# Side-chain replacements in a minibinder against an FdtA/QdtA family cupin

The site on this target, an FdtA/QdtA family cupin domain-containing protein from Sphingobacteriaceae, posed a mixed chemical problem. A binder had to satisfy the backbone hydrogen-bonding groups of a strand, cover nonpolar side chains, and accommodate the charges around them. Nothing was measured in a laboratory: structures and binding outcomes alike were computed.

Target sequence: MAYIIELDQHADRRGVLTAIDNVLPFDIKRIYYIQDVGDAENRGGHRHFESIEAVVCLNGSLIAHVVSPKEDKEYQLSGSYQCLVLLPGDWHEFYSFSPNAILIGLSSTNYDKTDYATEPLTAMAE

Starting design: MSPFDELLEIAEQGRELLRELRKNGKMPGKEAVFESSEFSSPEEFHKFVLLLIAGMAYEIQLEKKKR

Backbone model:
């Protein structure tokens, strides 16, 4: 299941740096940013077979929608003190970006198109 | 050197990094991706990641102060 790491809020710049150095469960192999996303645009819409990702909303706000066999949940990300960790199998989509939102994404792998699936894994009906 | 002075130094190095990336067309606006395979060592990529984030965070802080 996806989970939140709470970053040190005493020095917001230092808190982000410390989280990257000391708290992520993987060595970072890829970083991306996304900004200037329209309010009706969605990004992501996939899960990974191998990659672990961590996402931080560095400015503004956005919603991360996560779907796995154990959850179907929207995470409200606002501010740089929360880091959402997405495990393999966690289907995720990002939307409702505020006009000033900046999403930072960190991944445990370099890009590999075979690591992607577009359909979520959902809980069995019952 | 205090932890505060160290953080400011990293933030200023991050701003310099952002300037160079934009100058060379490596941050073309809405989005960009950087991969460790583009760097000569994992340590160099890790430092790049820290400087990129620190620089972006510092720019955000500076914009808020102008209000």
């Amino acid at each position: 299941m996806a989970y939140i790491i709470e970053l040190d809020q005493h020095a917001d710049r230092r808190g982000v740096l410390t989280a990257i150095d000391n708290v992520l469960p993987f060595d970072i192999k890829r970083i991306y940013y996304i900004q200037d996303v329209g309010d009706a645009e969605n990004r992501g819409g996939h899960r990974h077979f191998e990659s672990i990702e961590a996402v931080v909303c560095l400015n503004g706000s956005l919603i991360a929608h996560v779907v796995s066999p154990k959850e179907d949940k929207e995470y409200q990300l606002s501010g740089s003190y929360q880091c959402l960790v997405l495990l393999p199998g966690d289907w995720h989509e990002f939307y409702s970006f505020s006009p000033n939102a900046i999403l930072i994404g960190l991944s445990s792998t370099n890009y590999d198109k075979t690591d992607y699936a577009t359909e979520p894994l959902t809980a069995m009906a019952e | 050197m205090s932890p505060f002075d160290e953080l400011l130094e990293i933030a200023e190095q991050g701003r310099e990094l952002l300037r160079e990336l934009r100058k060379n067309g490596k941050m073309p606006g809405k989005e960009a991706v950087f991969e460790s395979s583009e760097f000569s060592s994992p340590e160099e990529f890790h430092k790049f990641v820290l400087l990129l984030i620190a620089g972006m965070a510092y720019e955000i802080q500076l914009e808020k102060k102008k209000r």

The 67-residue binder laid a short strand along target residues Lys29 to Gln35 and set its second helix against target Ile31 and Ile104. Each candidate was made from the running best and compared with it.

1. L7D/M56I left predicted binding about the same. In the first helix, Asp7 kept leucine's contact with target Arg14 and formed a salt bridge to Arg13, but sat near the like charge of Asp12. In the second helix, Ile56 traded methionine's contacts with target Tyr33 and Ile104 for Ile102. Gains and losses may have cancelled, and neither replacement was kept.

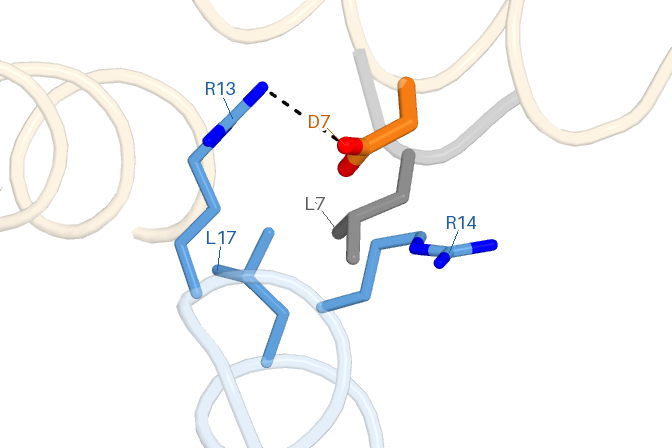
L7D is shown near target Arg13, Arg14 and Leu17, with the old side chain gray, the new one orange and target residues blue. Dashes in these pictures mark polar contacts in a single prediction; the text follows the consensus of the predictions, so the two can differ.

2. E35D ranked about level with the start and was set aside. The shorter acid on the binder's strand still reached target Arg30 and the Tyr111 backbone, but no longer packed against Tyr111. It gained a hydrogen bond to target Asn110 as the backbones of binder Ser36 and Ser37 lost theirs, apparently an even exchange.

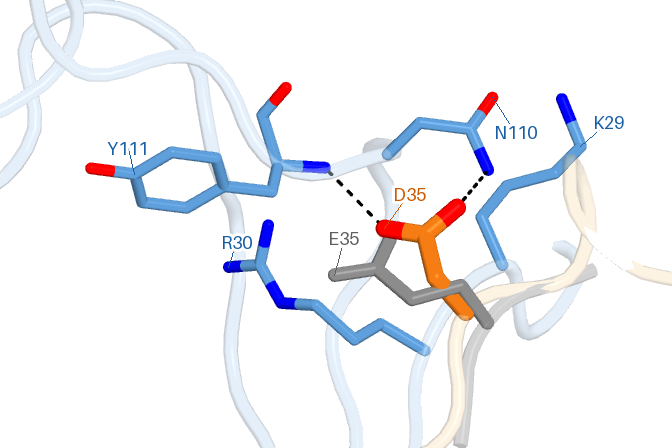
E35D is shown with target Lys29, Arg30, Asn110 and Tyr111.

3. M27A/L50M was a poorer predicted binder and was dropped. Loop residue Ala27 still touched target Tyr33, while Met50 in the second helix kept target Leu17 but lost Asp21. That same loss had accompanied both earlier, neutral candidates, so the contacts did not clearly explain the decline.

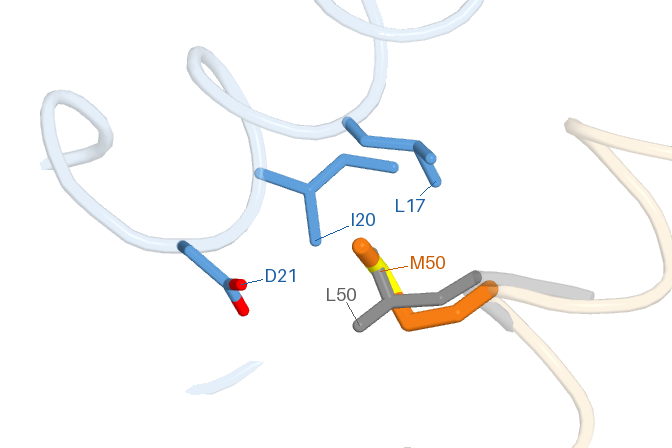
L50M is shown with target Leu17, Ile20 and Asp21.

4. L52F made little difference to the ranking and was not kept. The larger ring in the second helix retained target Ile31 and also reached Tyr33, while binder Met56 shifted from target Tyr33 and Ile104 to Ile102. The extra bulk seemed to redistribute the nonpolar packing without improving it.

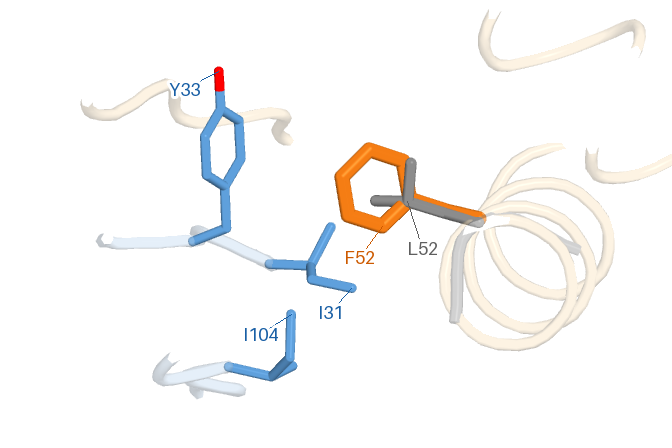
L52F is shown with target Ile31, Tyr33 and Ile104.

5. K30P/S37K was expected neither to help nor to hurt, and the start stayed in place. Just before the binder's strand, Pro30 preserved lysine's backbone hydrogen bond to target Gln35 and added packing there. Just after the strand, Lys37 kept serine's backbone bond to target Asn110 and also lay against it. Both loop positions probably contributed mainly through their backbones.

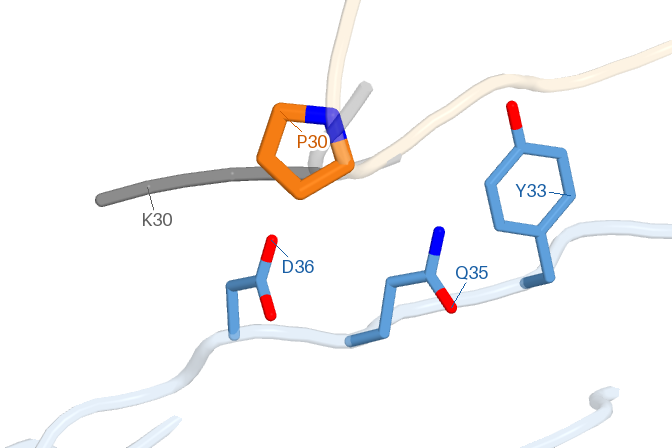
K30P is shown with target Tyr33, Gln35 and Asp36.

6. E35L/F45A ranked far lower and was discarded. Leu35 retained target Arg30 but lost Asn110 and Tyr111, having no polar group to bond with the latter's backbone. In the second helix, Phe45 had covered target Ile28 through Ile31, whereas alanine only grazed those two isoleucines. Binder Leu52 and Ile53 also lost target Ile31. A hollowed nonpolar core was a plausible cause, although the two replacements were not separated.

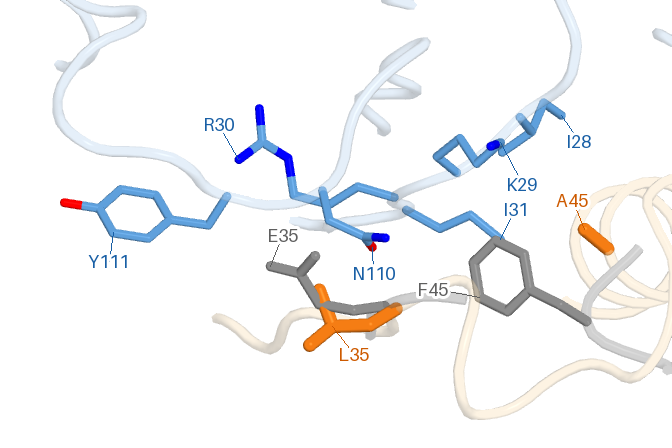
E35L/F45A is shown with target Ile28, Lys29, Arg30, Ile31, Asn110 and Tyr111.

7. A57Q left the ranking essentially unchanged and was not adopted. Alanine in the second helix had hardly reached target Arg13 and Leu58. Glutamine lay against target Leu17 and Thr18 and hydrogen-bonded to Thr18, including its backbone. Binder Pro3 and Phe4 also gained contacts along target His10 to Asp12, while binder Leu7 lost target Arg14. The added contacts brought no clear predicted benefit.

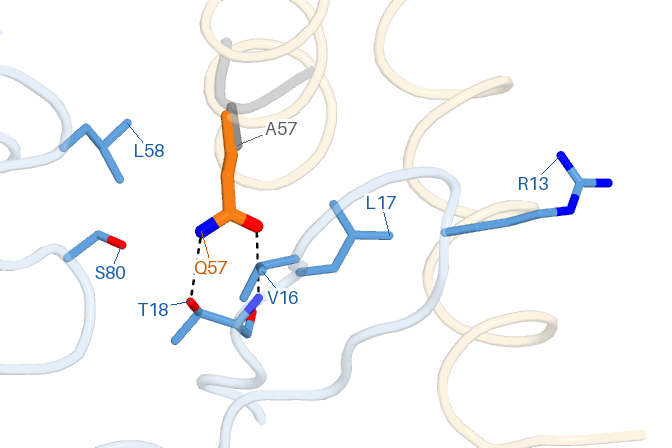
A57Q is shown with target Arg13, Val16, Leu17, Thr18, Leu58 and Ser80.

8. E31P/E35R was predicted to weaken binding and was not kept. Pro31 still met target Ile34 but gave up the salt bridge to Arg43, and binder Gly29 and Lys30 lost their backbone bonds to target Gln35. Arg35 paired with target Asp112 but brought positive charge close to Arg30. Either a proline disturbing the strand or charge repulsion could have been responsible.

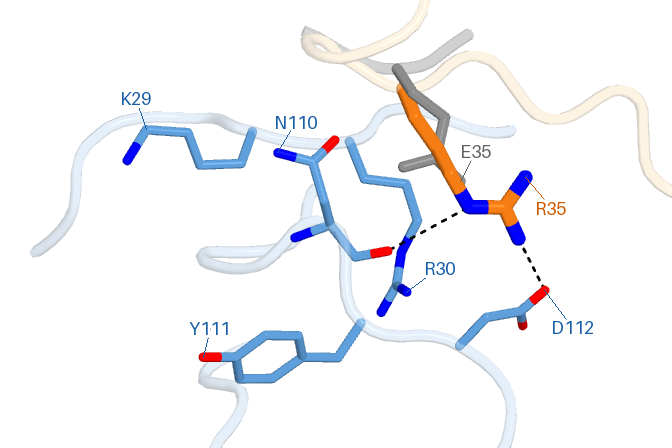
E35R is shown with target Lys29, Arg30, Asn110, Tyr111 and Asp112.

9. I10R/A57Q was a better predicted binder and became the running best. Ile10 in the first helix had made no steady contact, whereas Arg10 formed a salt bridge to target Asp21, which lost its hydrogen bond with binder His46. Gln57 again engaged target Leu17 and Thr18, and binder Pro3 and Phe4 again met target His10 to Asp12. Since A57Q alone had been neutral, the new charge pair probably made the difference, possibly with help from Gln57.

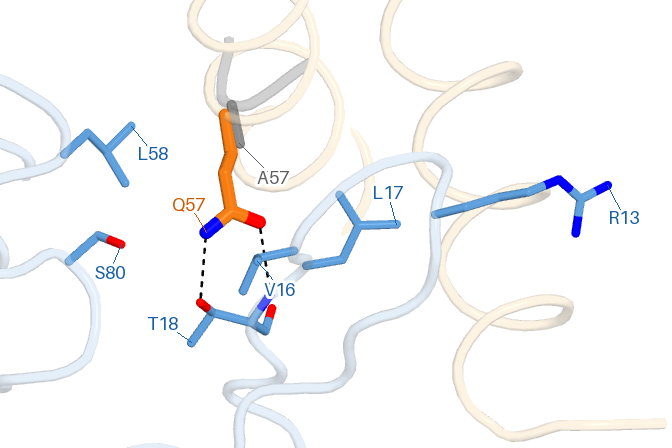
A57Q is shown with target Arg13, Val16, Leu17, Thr18, Leu58 and Ser80.

10. K30P ranked alongside the running best and was left out. Proline kept the backbone bond to target Gln35 and the contact with Asp36. It added packing against Gln35, while binder Gly29 lost its bond to that residue. Lysine's positive charge appeared dispensable here.

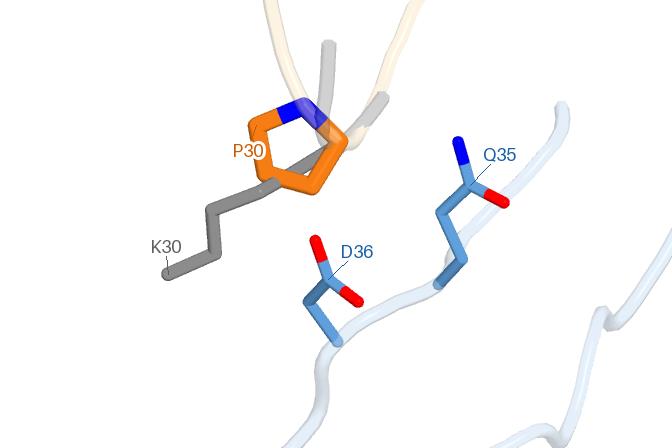
K30P is shown with target Gln35 and Asp36.

11. Q61M was predicted to strengthen binding and joined I10R/A57Q in the running best. Late in the second helix, Gln61 had hydrogen-bonded to the backbone of target Val16. Methionine instead rested against target Gly15 and Leu17, and binder Lys65 gained contact with target Arg14. Binder Gln57 and Lys64 lost hydrogen bonds to target Thr18 and Asn59, respectively, so flexible nonpolar coverage seemed worth more here than those polar links.

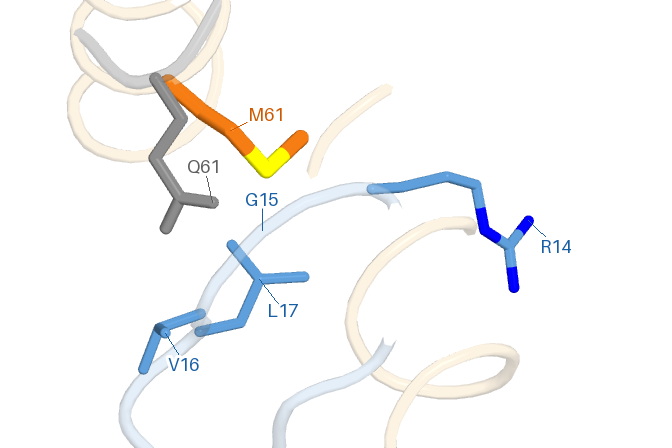
Q61M is shown with target Arg14, Gly15, Val16 and Leu17.

12. E35D, on this newer background, produced no clear change in rank and was not retained. Aspartate lacked the salt bridge that Glu35 now made with target Arg30, and the packing against Tyr111. It kept the bond to the Tyr111 backbone and again bonded to target Asn110 as the backbones of binder Ser36 and Ser37 let go.

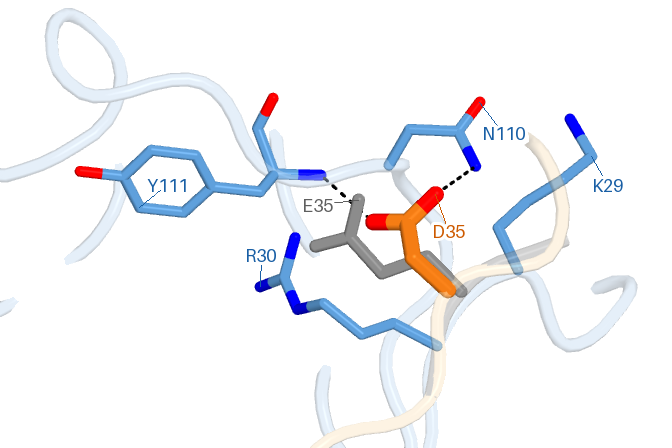
E35D is shown with target Lys29, Arg30, Asn110 and Tyr111.

13. E35D/K64R was about as good a predicted binder as the running best, which stood. Asp35 repeated its exchange of bonds around target Asn110. Near the end of the second helix, Arg64 hydrogen-bonded to target Asn59, which lysine had only brushed. That peripheral bond apparently added little.

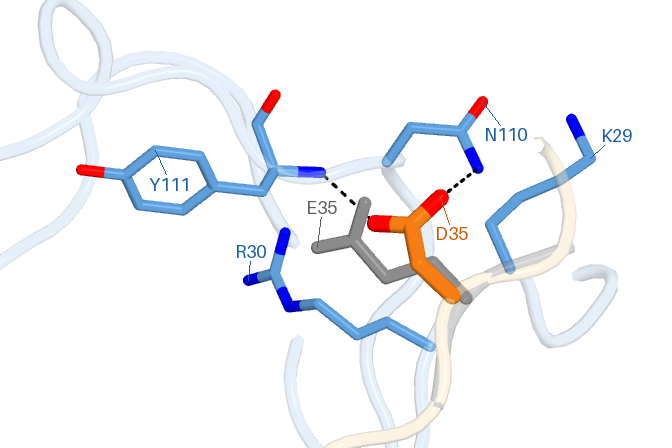
E35D is shown with target Lys29, Arg30, Asn110 and Tyr111.

14. S37K/K64R also ranked about level and was not carried forward. Lys37 preserved the backbone bond to target Asn110 and added side-chain contact, while Arg64 again bonded to target Asn59. Both additions may have been too exposed to water to matter much.

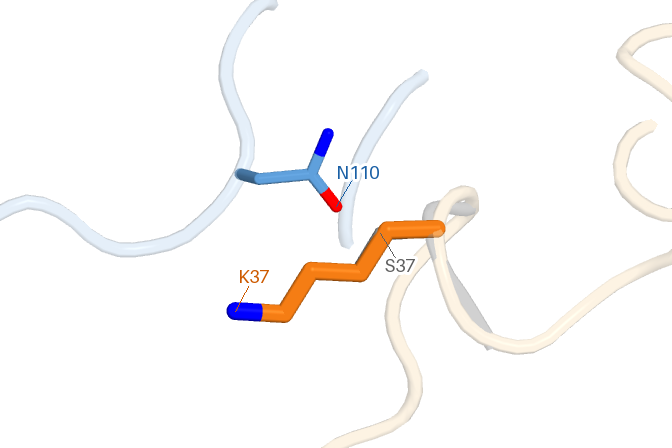
S37K is shown with target Asn110.

15. K30E/F48D was expected to hurt binding badly and was discarded. Glu30 kept the backbone bond to target Gln35 but lost contact with Asp36, perhaps through repulsion between the acids. Phe48 in the second helix had only skimmed target Ile31, and Asp48 made no steady contact. Backbone bonds from binder Gly29 to target Tyr33, and from binder Ser36 and Ser37 to target Asn110, also disappeared. Phe48 may have supported the binder's own fold, but neither replacement was tested alone.

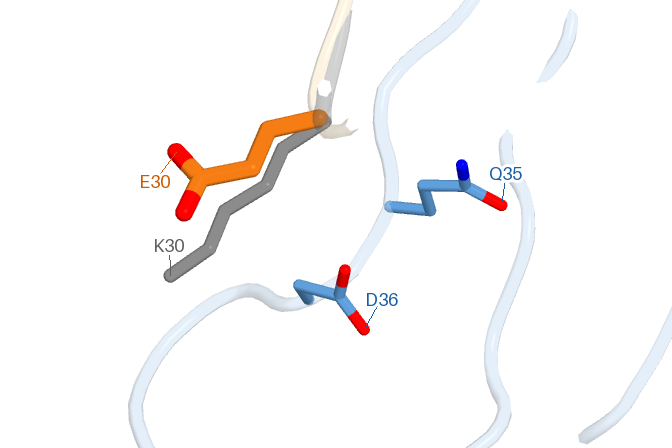
K30E is shown with target Gln35 and Asp36.

16. K30P neither raised nor lowered the rank appreciably and was not kept. Proline again held target Gln35 and Asp36. The backbones of binder Ser36 and Ser37 lost their bonds to target Asn110 here too, suggesting that this loss alone had not caused the previous candidate's fall.

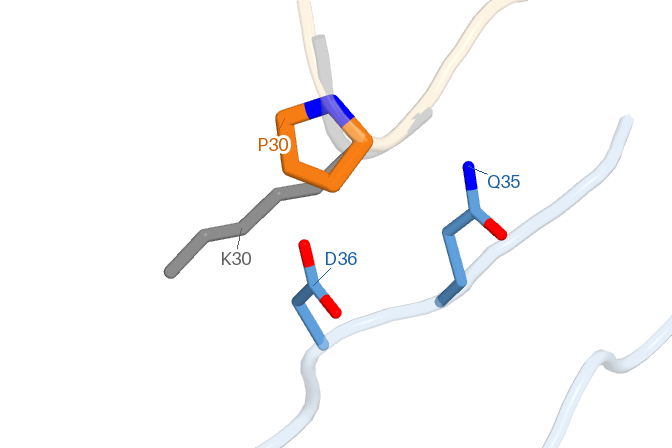
K30P is shown with target Gln35 and Asp36.

The overall best was candidate 11, carrying I10R/A57Q/Q61M. It ranked higher than the start and had a confidently predicted interface.

Final design: MSPFDELLERAEQGRELLRELRKNGKMPGKEAVFESSEFSSPEEFHKFVLLLIAGMQYEIMLEKKKR

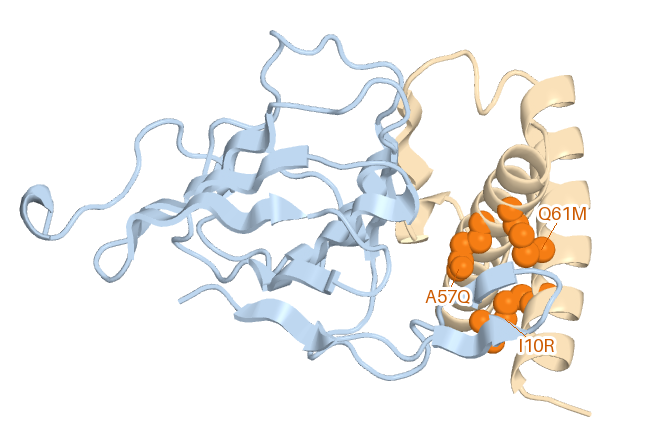
The whole final complex is shown with the target pale blue, the binder pale orange and side chains that differ from the start as orange spheres.

The predictions favored a binder that kept its backbone pairing, through positions 30, 32, 34 and 36, with target Gln35, Tyr33, Ile31 and Lys29. They favored leaving acids on that strand: Glu31 facing target Arg43, and glutamate or aspartate at 35 beside target Arg30 and Tyr111. Binder Phe45, Val49, Leu52, Ile53, Met56 and Ile60 supplied nonpolar cover from target Ile28 and Ile31 across to Ile102 and Ile104, though not all were varied.

The predicted gains came from arginine at binder position 10 facing target Asp21, introduced together with Gln57 near target Thr18, and from methionine at 61 against target Gly15 and Leu17. Pro30, Lys37, Phe52 and Arg64 in the binder were tolerated without clear benefit. On evidence from paired replacements only, the predictions argued most strongly against shrinking Phe45 while making position 35 nonpolar, and against placing acids at 30 and 48. They also disfavored proline at 31 with arginine at 35, and alanine at 27 with methionine at 50.